# Side-chain substitutions in a minibinder for ribosomal protein L6

The target was 50S ribosomal protein L6 from a Patescibacteria bacterium.

Target sequence: MSKIGRLAIQLPDKTTLNLEGNLVTVKGEKGELAWPLPAGITLEKADQTVTLINAEPANPTTRSLHGLARARIANMVQGVTRGFERILEITGVGFKAEVHAAEIWLFVGLSHTVKLPIIPGTEIKVTKNEVTVTGIDKEKVGEMAAQIRAIKKPEPYKGKGIKYRGEVIRRKQGKAVKSSAS

Starting binder sequence: SEEFRRRLEEILRRFREVLPEDDYREIERELRAELRRAKETAENEVEYEWKVEFALELMEDFLAEVEAEERQ

All structures and effects on binding described here were predicted by computer, and none was measured.

## The surface around target Gly67

Step 1 introduced F62L in the binder's third helix, where Phe62 lay against Ile4, Leu7, Gly67, Arg70 and Ala71 of the target. The substitution was predicted to improve binding, and this design became the parent, the best so far and the basis for further changes. Leu62 touched only Ile4 and Ala71. A smaller hydrophobic side chain may have let the helix settle more comfortably, despite reaching less of the target.

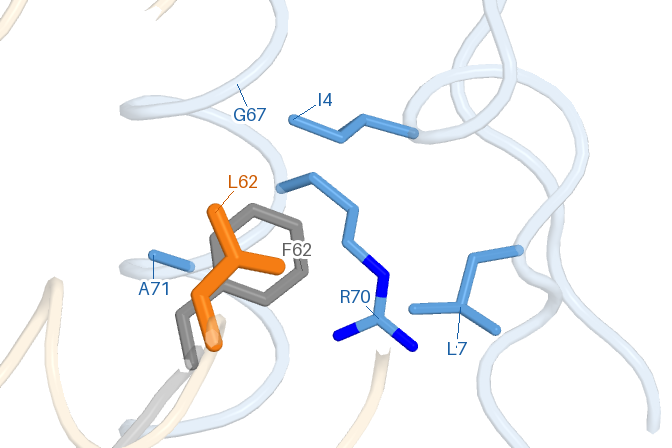
F62L is shown beside target Ile4, Leu7, Gly67, Arg70 and Ala71, with the old side chain in gray, the new one in orange and target residues in blue. Dashes in these pictures mark polar contacts in a single prediction; the text follows the consensus of the predictions, so the two can differ.

Step 2 made the substitution E30K in the second helix. Binder Glu30 rested on target Ser64 and Leu65 and formed hydrogen bonds with the backbone of Gly67 and Leu68. Binding was predicted to be severely impaired, so the parent was kept. Lys30 touched Ser64, Leu65 and Leu68 but made no such bonds. Its long, positive side chain probably fitted poorly against a target helix that already carried Arg63 and Arg70.

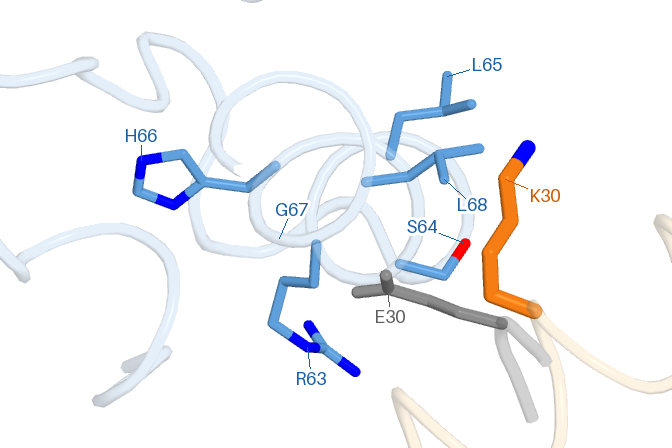
E30K is shown with target residues Arg63 through Leu68.

In step 3, E30A replaced the same glutamate, with its hydrogen bonds to the target backbone. This change was predicted to improve binding and was carried forward. Ala30 contacted only target Ser64, so those bonds were dispensable, and their loss alone could not explain the lysine result. Burying a charged group costs favorable interactions with water, and a small neutral residue may have avoided that cost.

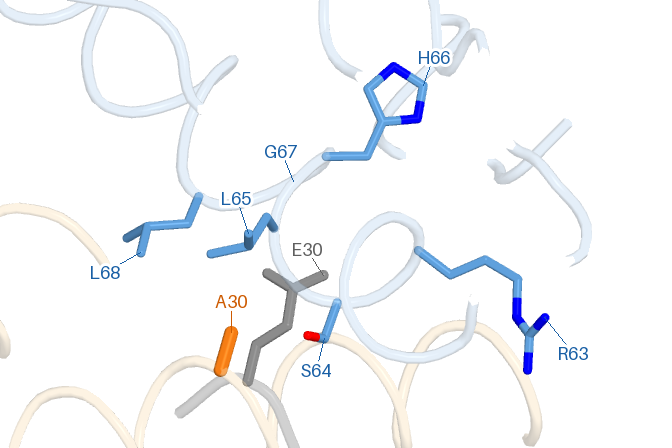
E30A is shown against the target segment from Arg63 to Leu68.

## The central face of the third binder helix

Step 4 tested W50Y, at a binder tryptophan that lay across target Glu139, Glu143 and Ala146. Improved binding was again predicted, and the variant became the parent. Tyr50 kept these neighbors, reached Gly142 and formed a hydrogen bond with Glu143, although binder Val46 lost contact with target Ala150. A narrower ring bearing a hydroxyl group plausibly suited this partly acidic surface.

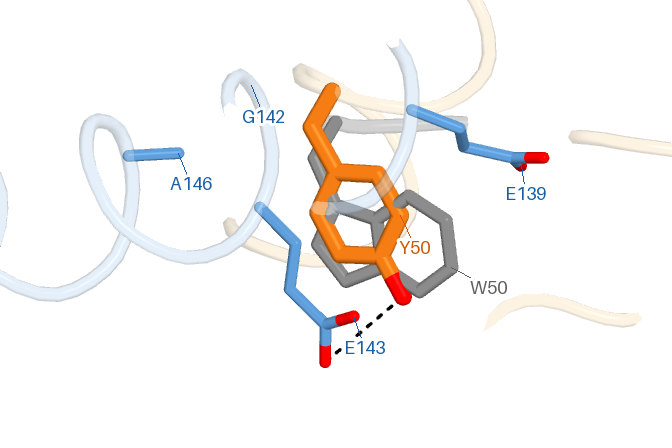
W50Y is shown with target Glu139, Gly142, Glu143 and Ala146.

The substitution in step 5 was L58F. Binder Leu58 nestled among Ala71, Arg72 and Asn75 of the target. Phenylalanine was predicted to impair binding greatly and was not retained. It still touched Ala71 and Arg72 but no longer Asn75. Elsewhere, binder Ala30 parted from target Ser64, Phe54 parted from target Arg72, and Val46 shifted from target Gln147 to Ala150. Such widespread changes suggested that the rigid ring had displaced the binder.

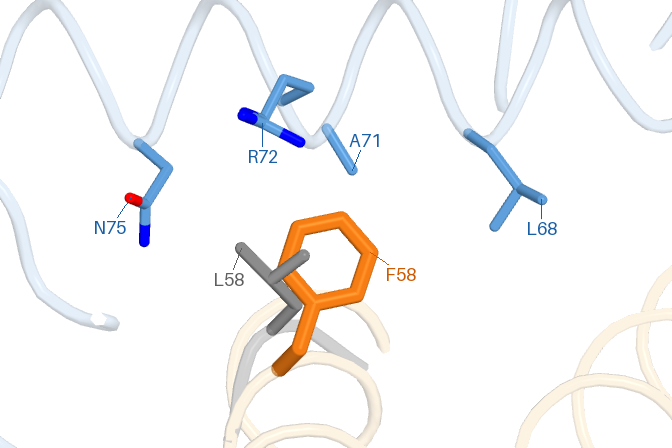
L58F is shown among target Leu68, Ala71, Arg72 and Asn75.

Step 6 combined two substitutions, E49W/F54K. Binder Glu49 formed a salt bridge with target Lys153, while Phe54 leaned on target Arg72, Lys138 and Glu139. The pair was predicted to impair binding severely, leaving the parent in place. The binder could not be positioned reliably on the target, so no new contacts could be assigned. An ion pair and an aromatic contact had been removed together, and this step could not separate their effects.

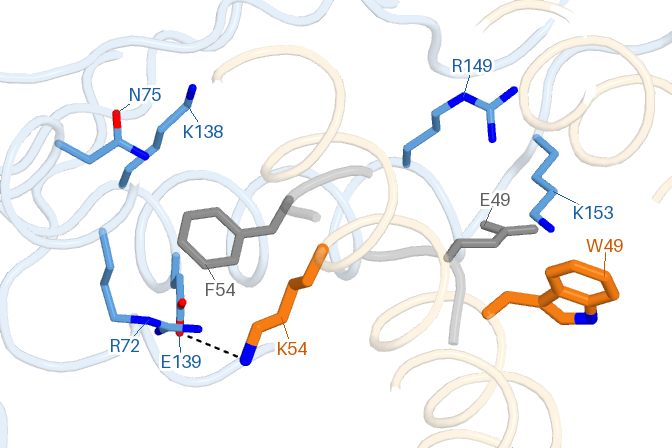
E49W/F54K is shown with target Arg72, Asn75, Lys138, Glu139, Arg149 and Lys153.

## The edges of the interface

Step 7 introduced F15Y in the first helix, where binder Phe15 only grazed target Ile4. Predicted binding was essentially unchanged, and the parent was retained. Tyr15 made fuller contact with Ile4, and binder Leu62 reached target Arg70. These additions were apparently too modest to matter.

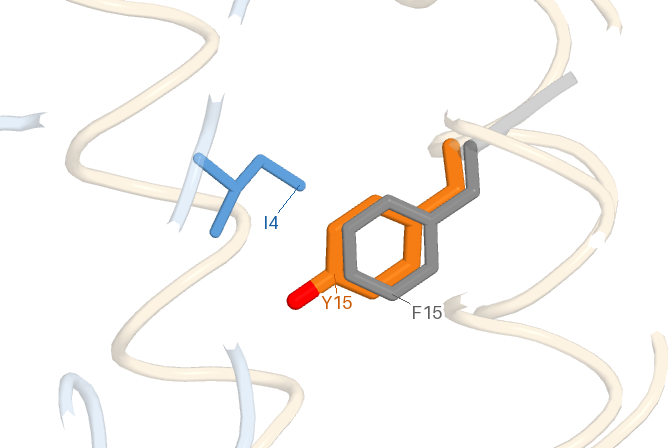
F15Y is shown next to target Ile4.

In step 8, E65W replaced a glutamate late in the third helix that formed a salt bridge with target Arg70. A large impairment of binding was predicted, and the substitution was discarded. Trp65 lay against Arg70, but without a complementary charge. Aromatic rings can interact favorably with arginine, yet here that apparently did not offset the lost ion pair or the added bulk.

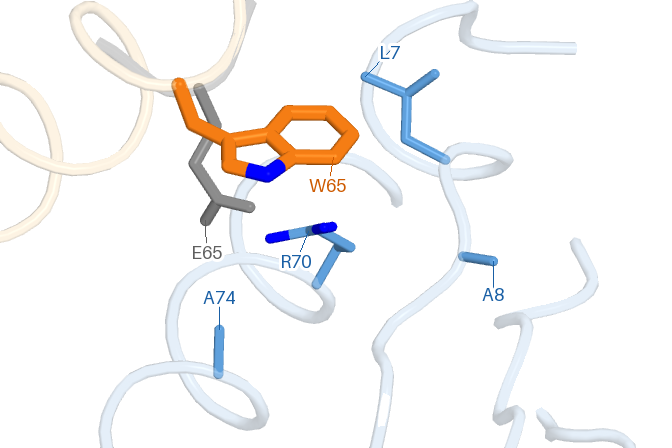
E65W is shown with target Leu7, Ala8, Arg70 and Ala74.

Step 9 tested E57Q at a binder glutamate that both rested on target Lys138 and paired with its charge. The change was predicted to leave binding about the same and was not adopted. Gln57, similar in shape but neutral, stayed against Lys138 without the salt bridge. Binder Asp61, which paired with this lysine in the starting design, may have made a second acidic partner unnecessary.

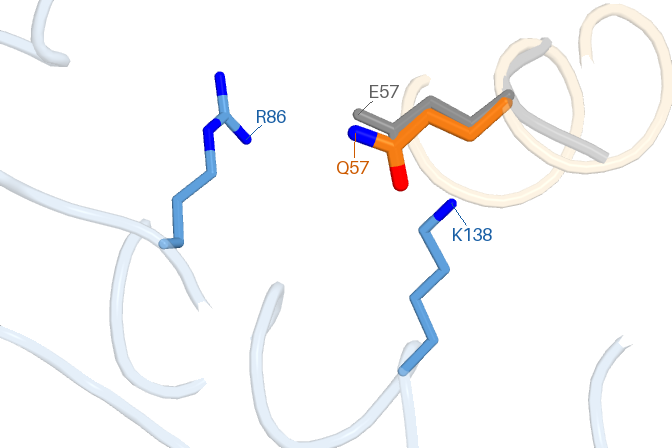
E57Q is shown with target Arg86 and Lys138.

Step 10 reversed a charge with E49R, at the binder glutamate paired with target Lys153. No appreciable effect on binding was predicted, so the parent stood. Arg49 lost the salt bridge and came near the similarly charged target Arg149. This tolerance suggested a position open to water, which weakens both attraction and repulsion between charges.

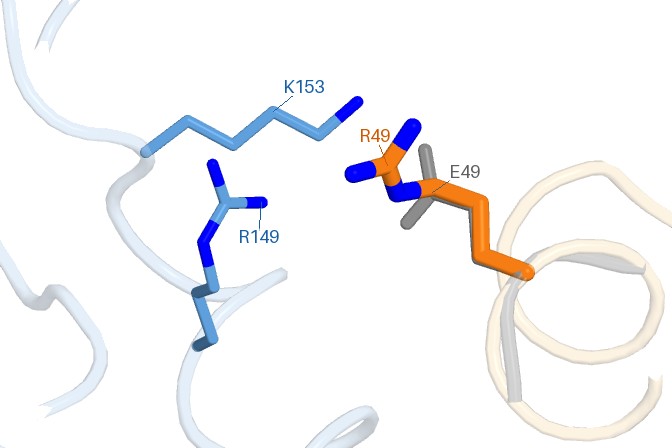
E49R is shown with target Arg149 and Lys153.

## Where the second and third binder helices meet the target

Step 11 shortened two side chains in the second helix with E26D/A30G. Binder Glu26 touched target Arg63 and formed a salt bridge with it, and Ala30 in the current parent contacted target Ser64 and Leu68. Together the substitutions were predicted to improve binding, and both entered the parent.

Asp26 preserved the interactions with Arg63, whereas Gly30 only brushed Ser64 and Leu68. Binder Leu62 gained contact with target Gly67 and Arg70, while binder Leu19 lost contact with target Ile4. The shorter residues may have allowed a closer approach to the target helix, although neither was tested alone and neither could be given the credit.

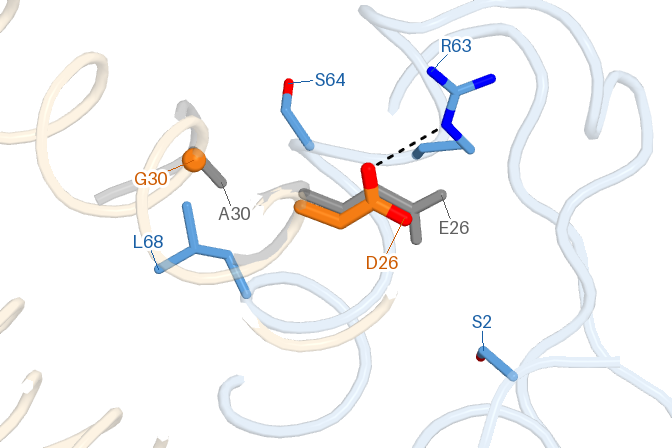
E26D/A30G is shown with target Ser2, Arg63, Ser64 and Leu68.

Step 12 applied L58Y/E65L to the third helix. Binder Leu58 still sat among target Ala71, Arg72 and Asn75, and Glu65 still paired with target Arg70. Binding was predicted to be greatly impaired, and neither substitution was kept.

Tyr58 retained the leucine's neighbors and added a hydrogen bond to Arg72, while Leu65 touched target Leu7 in place of the salt bridge. Binder Val46 reached target Ala150, but binder Glu53, Phe54 and Leu62 lost their interactions with target Arg86, Arg72 and Arg70, respectively. The result agreed with steps 5 and 8: a ring at position 58, the loss of the acid at position 65, or both could have been responsible.

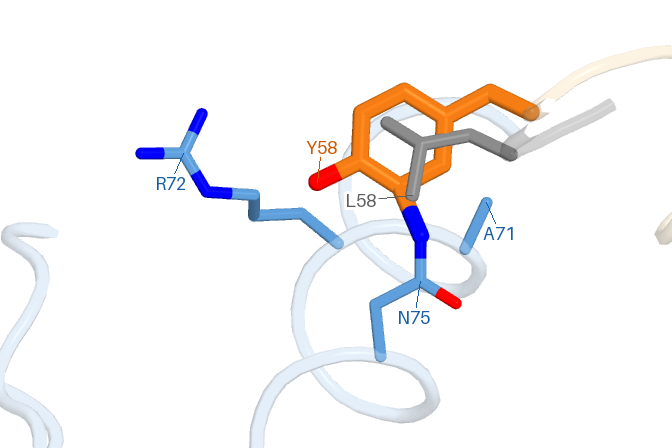
L58Y is shown with target Ala71, Arg72 and Asn75.

## Contacts with the target's charged side chains

In step 13, R6A replaced an arginine in the binder's first helix that lay near target Arg170. Binding was predicted to be largely unaffected, and the parent remained. Ala6 had no persistent contact with the target. Any repulsion between the arginines had probably been too weak for its removal to help.

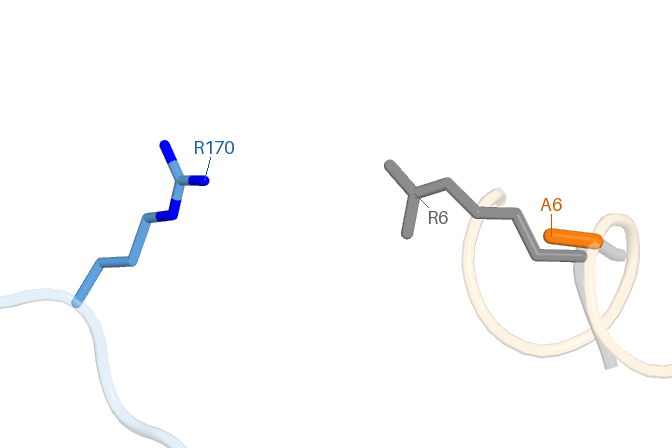
R6A is shown with target Arg170.

Step 14 introduced F54Y, adding a hydroxyl to the binder ring that rested on target Arg72, Lys138 and Glu139. The prediction was for little change in binding, and phenylalanine was kept. Tyr54 maintained those contacts and formed hydrogen bonds with target Arg72 and Asn75. The new bonds may merely have replaced ones that these polar groups would otherwise make with water.

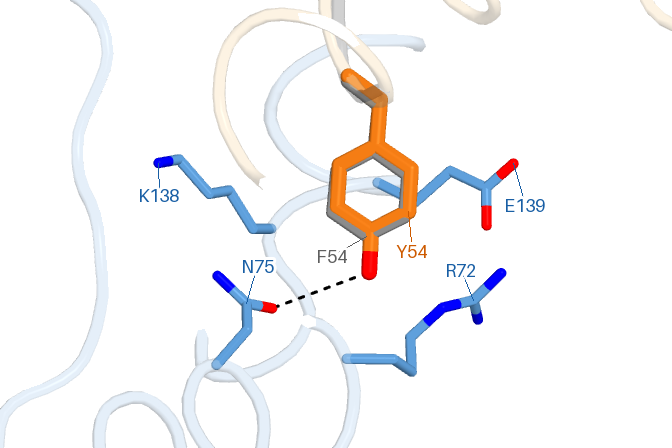
F54Y is shown with target Arg72, Asn75, Lys138 and Glu139.

Step 15 combined E57Q/E69M. In this parent, binder Glu57 rested on target Lys138 and formed salt bridges with both Lys138 and Arg86, while Glu69, near the end of the third helix, scarcely reached target Leu7. The pair was predicted neither to improve nor to impair binding appreciably and was set aside. Gln57 kept only its packing against Lys138, and Met69 lay against target Lys3 and Leu7. Since E57Q had been neutral in an earlier parent, both effects were probably small, though they could have offset each other.

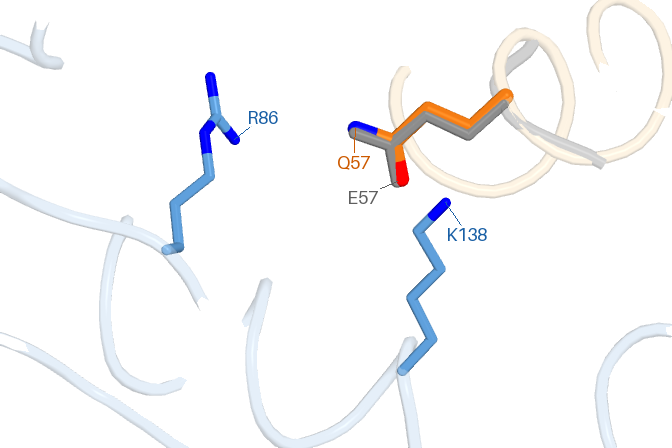
E57Q is shown beside Arg86 and Lys138 of the target.

Step 16 tested E49D, shortening the binder side chain that paired with target Lys153. Predicted binding stayed about level, and the parent was unchanged. Asp49 kept the negative charge but made no lasting contact with the target. As with arginine at this position, the salt bridge appeared to be expendable.

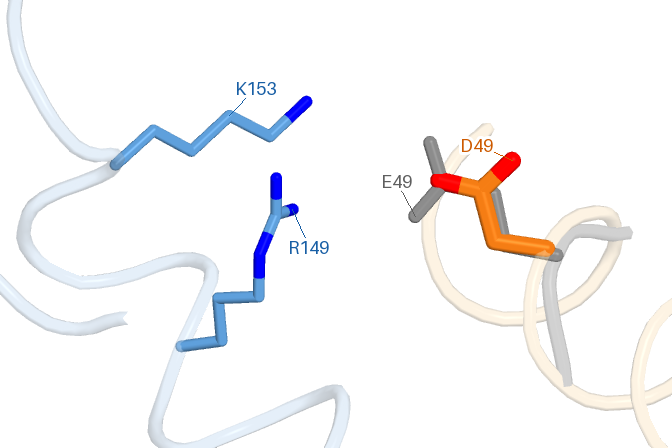
E49D is shown with target Arg149 and Lys153.

Step 17 introduced F54K by itself, replacing the binder ring that lay on target Arg72, Lys138 and Glu139. It was predicted to impair binding and was not carried forward. Lys54 touched only Glu139. Binder Val46 lost contact with target Ala146 and Gln147, and Tyr50 with target Glu139, although Leu58 reached target Leu68 and Asp61 formed a hydrogen bond with target Asn75.

Because tyrosine had been tolerated, the site probably favored a broad ring over a flexible, positive chain near Arg72 and Lys138. F54K thus likely contributed to the result of step 6, though it was less damaging alone than the pair had been in that earlier parent.

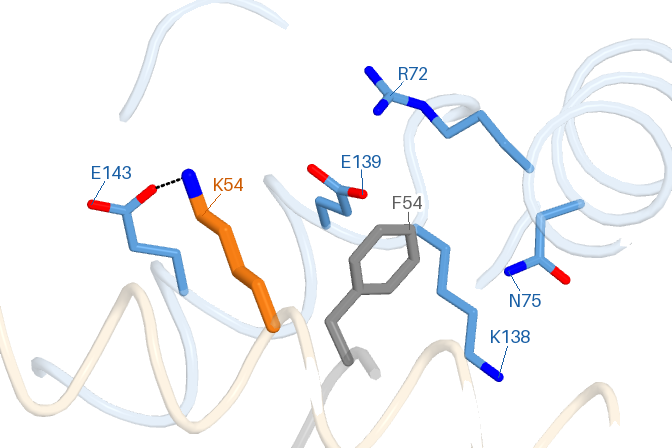
F54K is shown with target Arg72, Asn75, Lys138, Glu139 and Glu143.

## The interface as a whole

The best design was the parent established in step 11, which differed from the starting binder by E26D/E30G/W50Y/F62L. It was predicted to bind far better than the starting design, and its interface was modelled with confidence.

Final binder sequence: SEEFRRRLEEILRRFREVLPEDDYRDIERGLRAELRRAKETAENEVEYEYKVEFALELMEDLLAEVEAEERQ

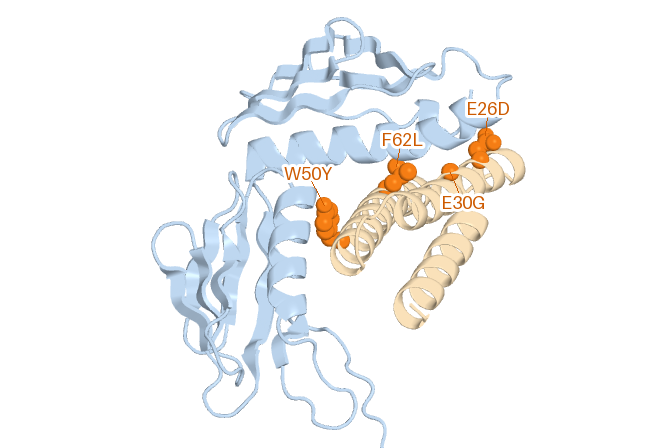
The final complex is shown with the target in pale blue, the binder in pale orange and the side chains that differ from the start as orange spheres.

The predictions favored a binder whose third helix carried most of the interface, using side chains of the appropriate size. Leucine suited binder position 62, against target Ile4, Gly67, Arg70 and Ala71, and position 58, against target Ala71, Arg72 and Asn75. Aromatic rings were favored farther back along the helix: phenylalanine or tyrosine at position 54, on target Arg72, Lys138 and Glu139, and tyrosine at position 50, on target Glu139 and Glu143.

On the second helix, the predictions favored a very small, uncharged residue at position 30, facing target Ser64 and Leu68, together with an acid at position 26 for target Arg63. They also supported keeping binder Glu65 opposite target Arg70, whereas the charges at binder positions 6, 49 and 57 mattered little individually. The changes to avoid were lysine at position 30 or 54, a ring at position 58 and a bulky hydrophobic replacement for Glu65. Against this target, additional contacts alone were a poor guide to predicted binding.